The target was a DNA-binding protein: MTASEDGIERRLAAVADGTADRDAVDRWAGELLRDDAREWDEVSVWALDLLHGIDLRPGPGEPYLHDAEQVRGWLAEYRHRRAQGGGETGQRGSGGGAGRSRRT

The starting minibinder was: VARRRKLTEEEREILRELVEFGERSLAYLREADPEISEEEARYYWSKVKRFLEREQAELGGGEVEGLDIDELEREFERIIEERRRRQ

In silico complex, binder last:
Amino acid sequence: MTASEDGIERRLAAVADGTADRDAVDRWAGELLRDDAREWDEVSVWALDLLHGIDLRPGPGEPYLHDAEQVRGWLAEYRHRRAQGGGETGQRGSGGGAGRSRRT
Amino acid sequence: VARRRKLTEEEREILRELVEFGERSLAYLREADPEISEEEARYYWSKVKRFLEREQAELGGGEVEGLDIDELEREFERIIEERRRRQ
């Protein structure tokens, strides 16, 4: 596990716990995705793409587009993919599927 | 040509939610003038567009009936043009 891979996991966890500043996480992920000097593995790109925009809301004063339950699902999937040695099977519904996970 | 043409009811519900989100995001940007800058509006929209593109890909690639991201992008540009005319 690299420092960047640990940084992604920590931020997924902090968002899921409600302790993260989502604007800061969005900017961090966006800057990493735009960094042409970096080569990212498939799992990292997938996770950074989910975190970039984590601050989105459907409108002012409304809850975040992605609730904590969705992010917990993403964190579990991220951990699973890292345990498999990274990027082996791209889960089809990574962002969308996690977004449709049940709140129950 | 080789594609699943019939969306499940769950997929249709997801699609309706995506379209609504895109339209509400544009409505927000239309009403946020002048509270947010053009640069902020473009950054916000870029995130919305990336989300919609990701969700569209999850639903089976480039053919998701009713979600026309290019049309939403054109509407975004019209909003920016309207904001510029008011300046």

All structures and binding effects here were model predictions, and experiments might show something different.

## Design 1: F51Y/E73D

Binder F51, on helix 2, lay against target L65 and H66; binder E73, on helix 3, made no lasting contact. Predicted binding went up, and this became the working design. Y51 kept both partners, while binder I14 left target R100. The site evidently accommodated a more polar ring, but the contacts did not explain the gain.

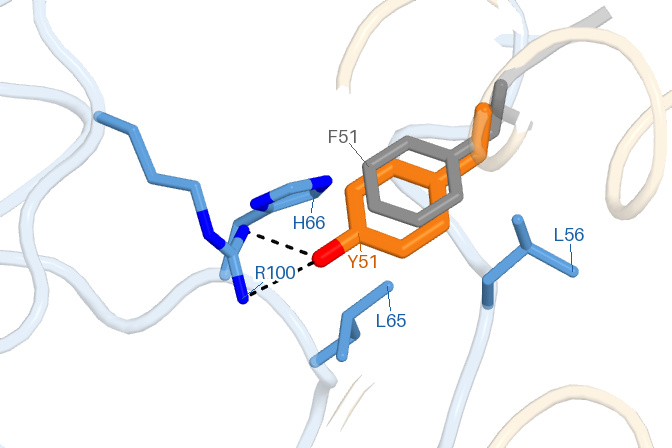
F51Y beside target L65 and H66, with the old side chain gray, the new one orange and target residues blue. The close-ups each come from a single predicted structure, whose polar contacts are dashed; the text counts only contacts that most of the models share.

## Design 2: E17Y/F21L

On binder helix 1, E17 formed a salt bridge with target R102, and F21 touched target P58 and L65. With these changes, the target was expected to be held far more weakly. The bridge disappeared, L21 reached only P58, and the binder shifted. Both the lost charge and the smaller hydrophobic surface may have mattered.

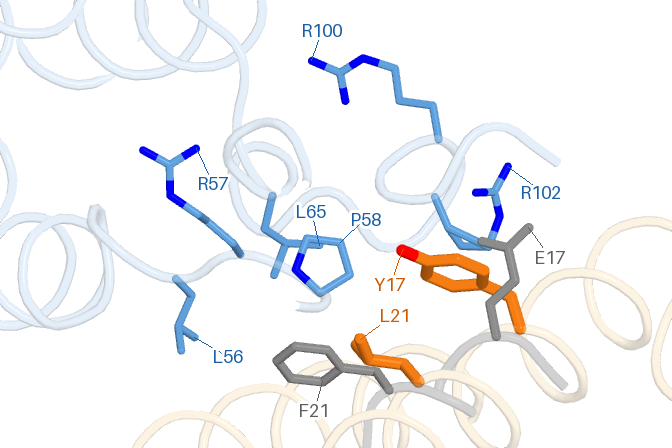
E17Y/F21L near target P58, L65 and R102.

## Design 3: E17P/F21M/V48K

The same two binder residues changed along with V48, on helix 2, which grazed target L56. Relative to the working design, this was a far poorer predicted binder. M21 kept target P58 and L65, and K48 hydrogen-bonded to the target backbone, but the R102 bridge went and the pose moved. Proline may also have disturbed helix 1.

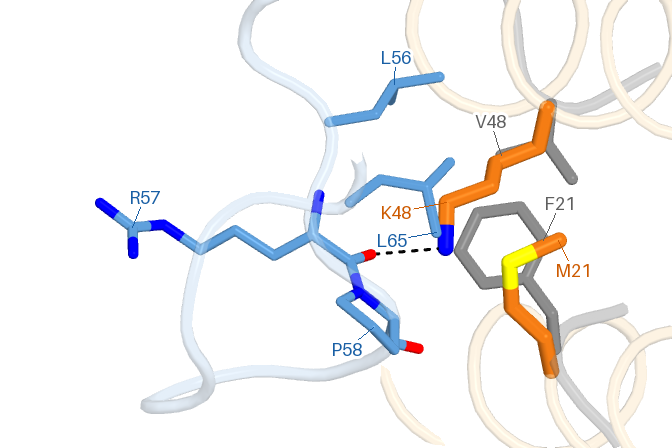
F21M/V48K near target L56, R57, P58 and L65.

## Design 4: R24E/K47R/Y51F

Binder R24 paired with target E62, K47 with target D26 and D55, and Y51 touched target L65 and H66. The modeled complex suggested looser binding. R47 and F51 retained those partners in a shifted pose, but E24 lost the bridge. Charge repulsion from E62 was plausible, though inseparable from the other changes.

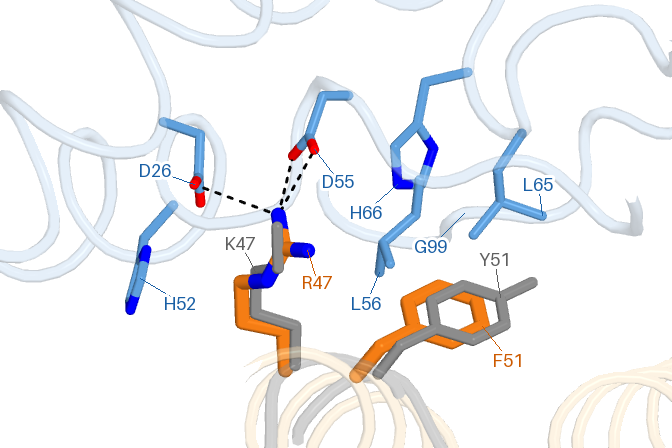
K47R/Y51F with target D26, D55, L65 and H66.

## Design 5: Y43E/Y44K

On binder helix 2, Y43 hydrogen-bonded to target D26 and touched H52, while Y44 rested on target L56. Predicted binding stayed about level, and the changes were not kept. E43 lost contact, but K44 bonded to the backbone of target R57 and P58, and helix 1 gained packing there, perhaps in compensation.

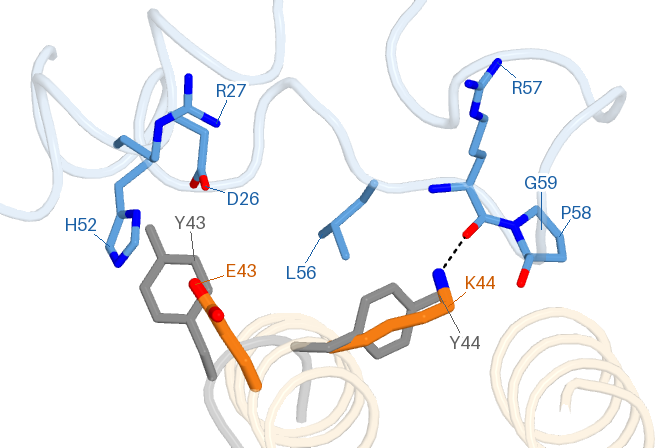
Y43E/Y44K near target D26, H52, L56, R57 and P58.

## Design 6: E55D/A57L

Neither E55 nor A57, on binder helix 2, touched the target consistently. With both replaced, the model had the target held more weakly. The new residues made no lasting contact either, but neighboring binder R54 came off target L50. Aspartate's low helix propensity may have unsettled this stretch.

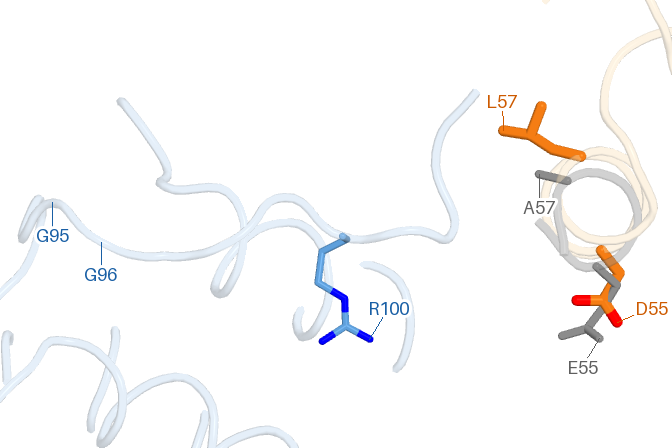
E55D/A57L near target G95, G96 and R100.

## Design 7: E10Q/R24K/Y44F

Binder E10, on helix 1, had no regular partner; R24 paired with target E62, and Y44 touched target L56. The changes made a better predicted binder, which became the working design. K24 kept the bridge and added packing against target P58, while F44 stayed on L56. Better nonpolar contact was a possible reason, though no change was isolated.

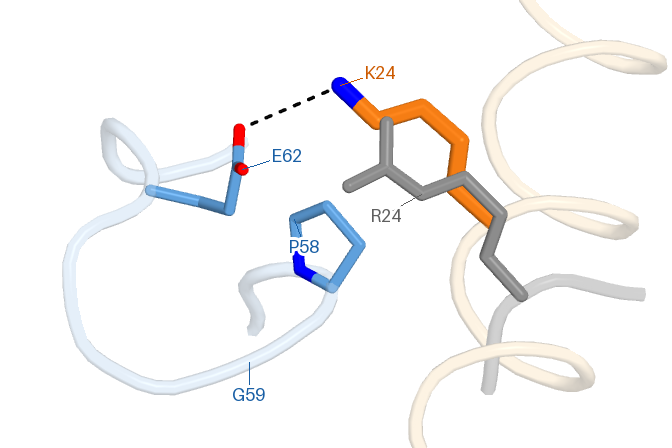
R24K with target P58, G59 and E62.

## Design 8: K24R/Y28W

Binder K24 touched target P58 and E62, and Y28, a turn further along, covered target P58, G59 and P60. Modeling pointed to looser binding. R24 kept the bridge but traded its P58 packing for a backbone hydrogen bond, and W28 reached only P60. Poorer coverage of this loop probably hurt.

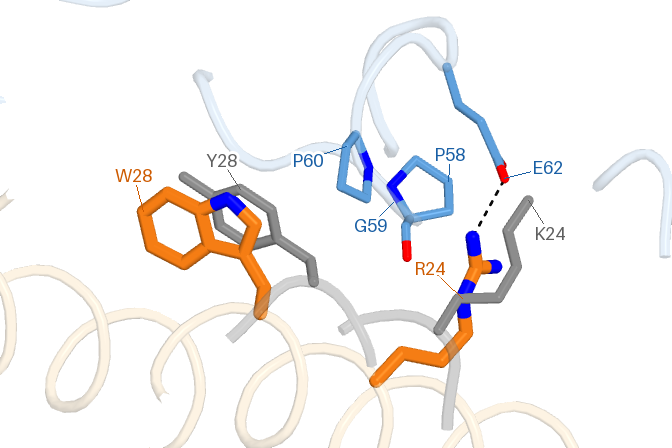
K24R/Y28W with target P58, G59, P60 and E62.

## Design 9: Y28W/F44Y

Binder Y28 spanned that same loop, and F44 sat on target L56. Computed binding went down. W28 again touched only target P60, while Y44 kept L56 and added a hydrogen bond to the target R57 backbone. Such bonds need not pay, since polar groups must shed water to form them.

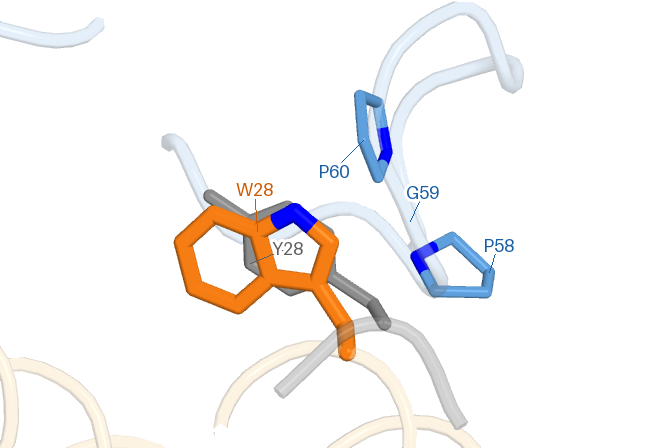
Y28W beside target P58, G59 and P60.

## Design 10: S25N/K47R

Binder S25, on helix 1, brushed target P58; K47 bridged target D26 and D55 while lying against H52 and L56. A weaker hold on the target was predicted. N25 bonded to the target R57 backbone and R47 kept lysine's partners, so the contacts left the loss unexplained.

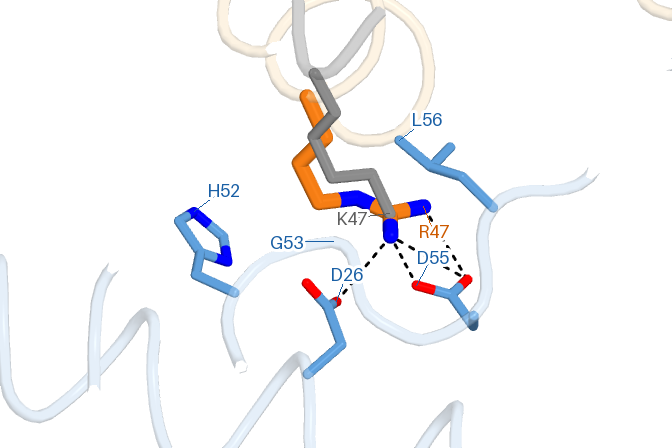
K47R among target D26, H52, D55 and L56.

## Design 11: I14Y/F21Y

On binder helix 1, I14 had no stable partner, while F21 nestled against target R57, P58 and L65. The pair made a poorer binder in the model. Y14 gained nothing, Y21 lost R57, and binder R50 stopped packing against target H52. A hydroxyl may have suited the largely nonpolar site around position 21 poorly.

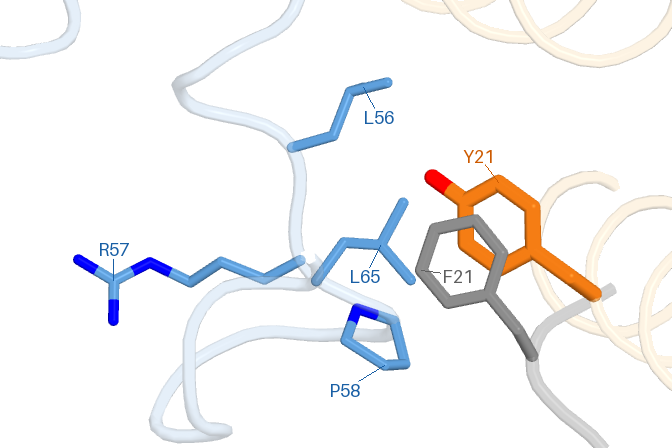
F21Y beside target R57, P58 and L65.

## Design 12: R54K/A57Y

On binder helix 2, R54 formed a salt bridge with target D49, and A57 had no lasting contact. The modeled complex suggested essentially unchanged binding, so the working design stood. K54 preserved the bridge and Y57 found no partner. Positive charge seemed sufficient at 54.

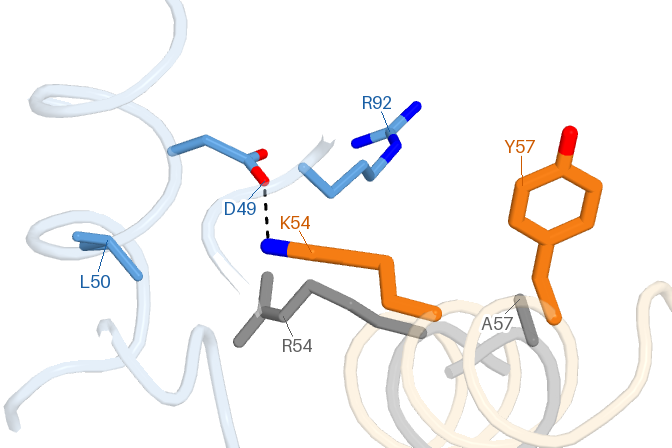
R54K/A57Y near target D49, L50 and R92.

## Design 13: F21N/R54K/E55V

Binder F21 touched target R57, P58 and L65, R54 paired with target D49, and E55 was unengaged. Predicted binding fell sharply, and the binder could not be placed reliably. Since R54K had been tolerated, I suspected the loss of the ring at 21, although valine could also have weakened helix 2.

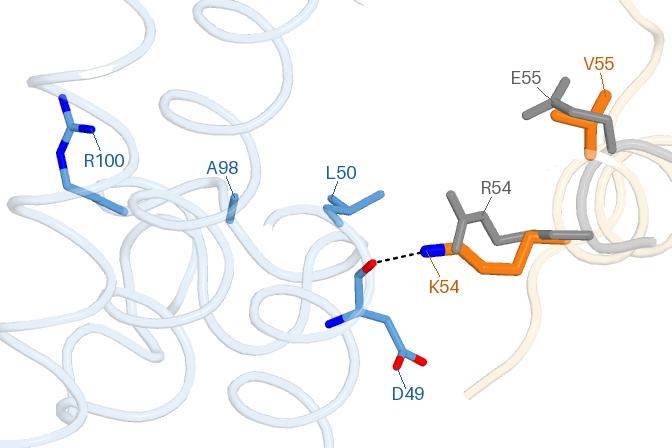
R54K/E55V near target D49, L50 and R100.

## Design 14: K47Y/R50N

Binder K47 paired with target D26 and D55, and binder R50 with target D49; both touched target H52. Without them, the target was expected to be held far more weakly. No trustworthy binding pose emerged, probably because two positive charges facing an acidic patch had gone together.

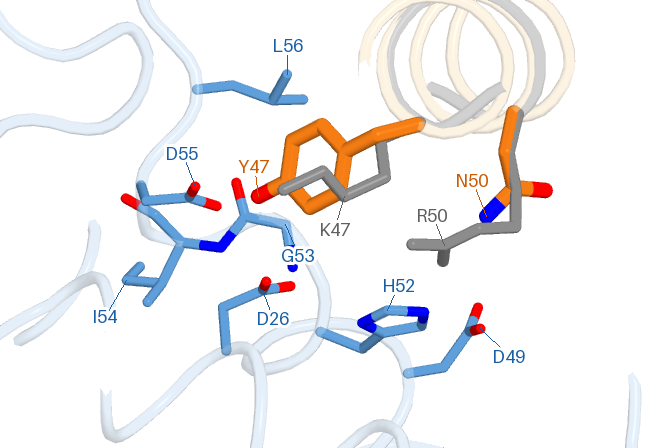
K47Y/R50N laid onto the earlier design's pose, with target D26, D49, H52 and D55.

## Design 15: T8S/Q56F/L67F

Binder T8 and L67 lay in loops and Q56 on helix 2, none in sustained contact with the target. The changes made a far poorer predicted binder. Their replacements were equally unengaged, so the contacts offered no explanation; an effect on the binder's own fold was possible.

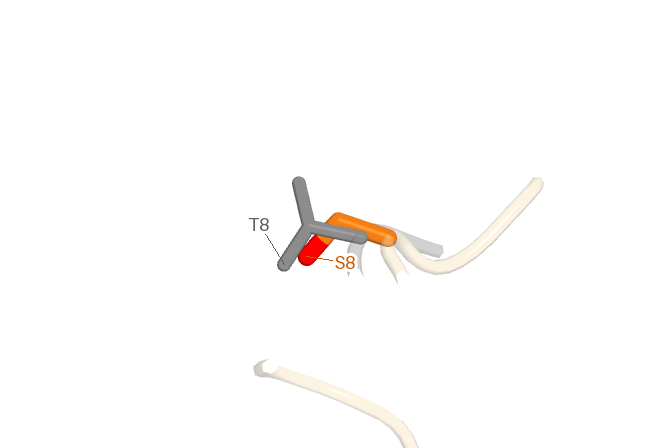
T8S, with the old binder laid onto the new pose and no target residue near enough to draw.

## Design 16: F21Y/Y28M

Binder F21 met target R57, P58 and L65, and Y28 covered target P58 through P60. The model indicated looser binding. Y21 bonded to the R57 backbone but lost L65, and M28 touched only P60. Here too, a hydrogen bond seemed a poor exchange for packing.

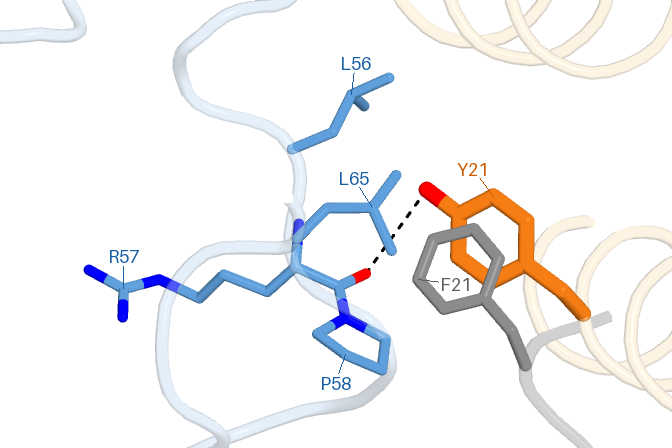
F21Y with target L56, R57, P58 and L65.

## Design 17: Y28F/R50A/E55Y

Binder Y28 lay along target P58 through P60, R50 engaged target D49 and H52, and E55 had no partner. Computed binding dropped steeply, leaving no dependable pose to inspect. Losing the R50 salt bridge was a likely contributor, as in design 14, though neither design isolated it.

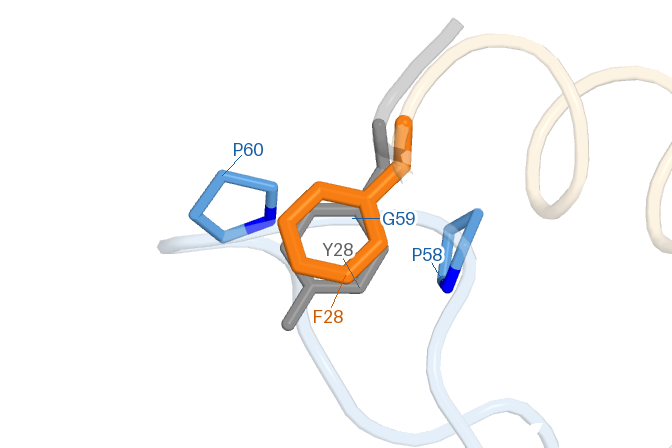
Y28F beside target P58, G59 and P60.

## Design 18: G22A/Y28W

Binder G22, within helix 1, made no lasting contact, while Y28 covered target P58, G59 and P60. The target was predicted to be held more tightly, and both changes were kept. A22 had no partner, but W28 now covered all three residues. Alanine may have steadied the helix and helped seat the larger ring. However, designs 8 and 9 had each also undone a change from design 7, so alanine's share remained uncertain.

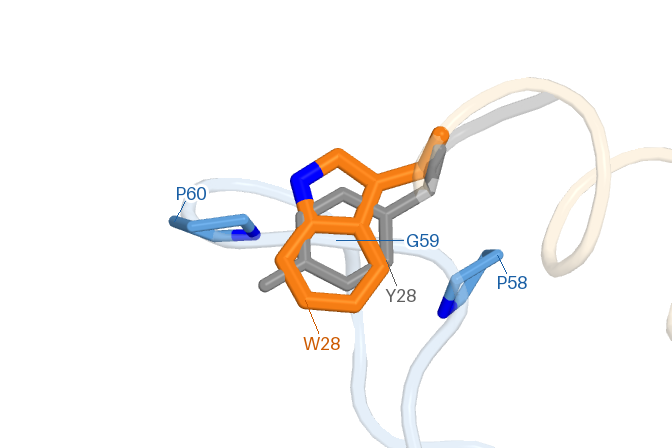
Y28W with target P58, G59 and P60.

## What the predictions favored

Design 18 was the best overall, with far better predicted binding than the start. It carried E10Q/G22A/R24K/Y28W/Y44F/F51Y/E73D: VARRRKLTEQEREILRELVEFAEKSLAWLREADPEISEEEARYFWSKVKRYLEREQAELGGGEVEGLDIDELDREFERIIEERRRRQ

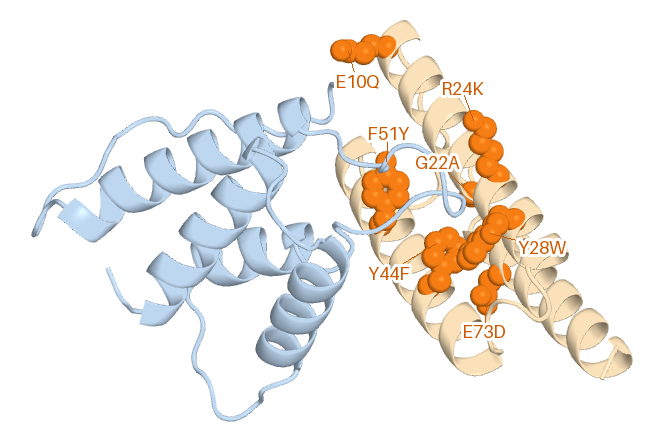
The whole complex, with the target pale blue, the binder pale orange and side chains that differ from the start as orange spheres.

The predictions favored positive charges on binder helix 2 facing the target's acids: K47 against D26 and D55, and R50 and R54 against D49. Lysine was tolerated at 54, whereas every design replacing K47 or R50 fared worse, even with arginine at 47.

They also favored aromatic rings along the target loop from L56 to H66: binder F44 on L56, F21 on R57, P58 and L65, W28 across P58 through P60, and Y51 on L65 and H66. Tryptophan at 28 came out ahead only alongside binder A22, K24 and F44. Elsewhere, binder K24 added packing on target P58, and E17 supplied an acid for target R102. Binder positions 43 and 44 were comparatively forgiving.

Because changes always came in groups, the cautions were inferences. The predictions argued against replacing binder F21, removing the charge at 17 or reversing it at 24, and giving up loop packing at 21, 24 or 28 for backbone hydrogen bonds. Positions without target contacts also needed care, since changing only those could lower predicted binding considerably.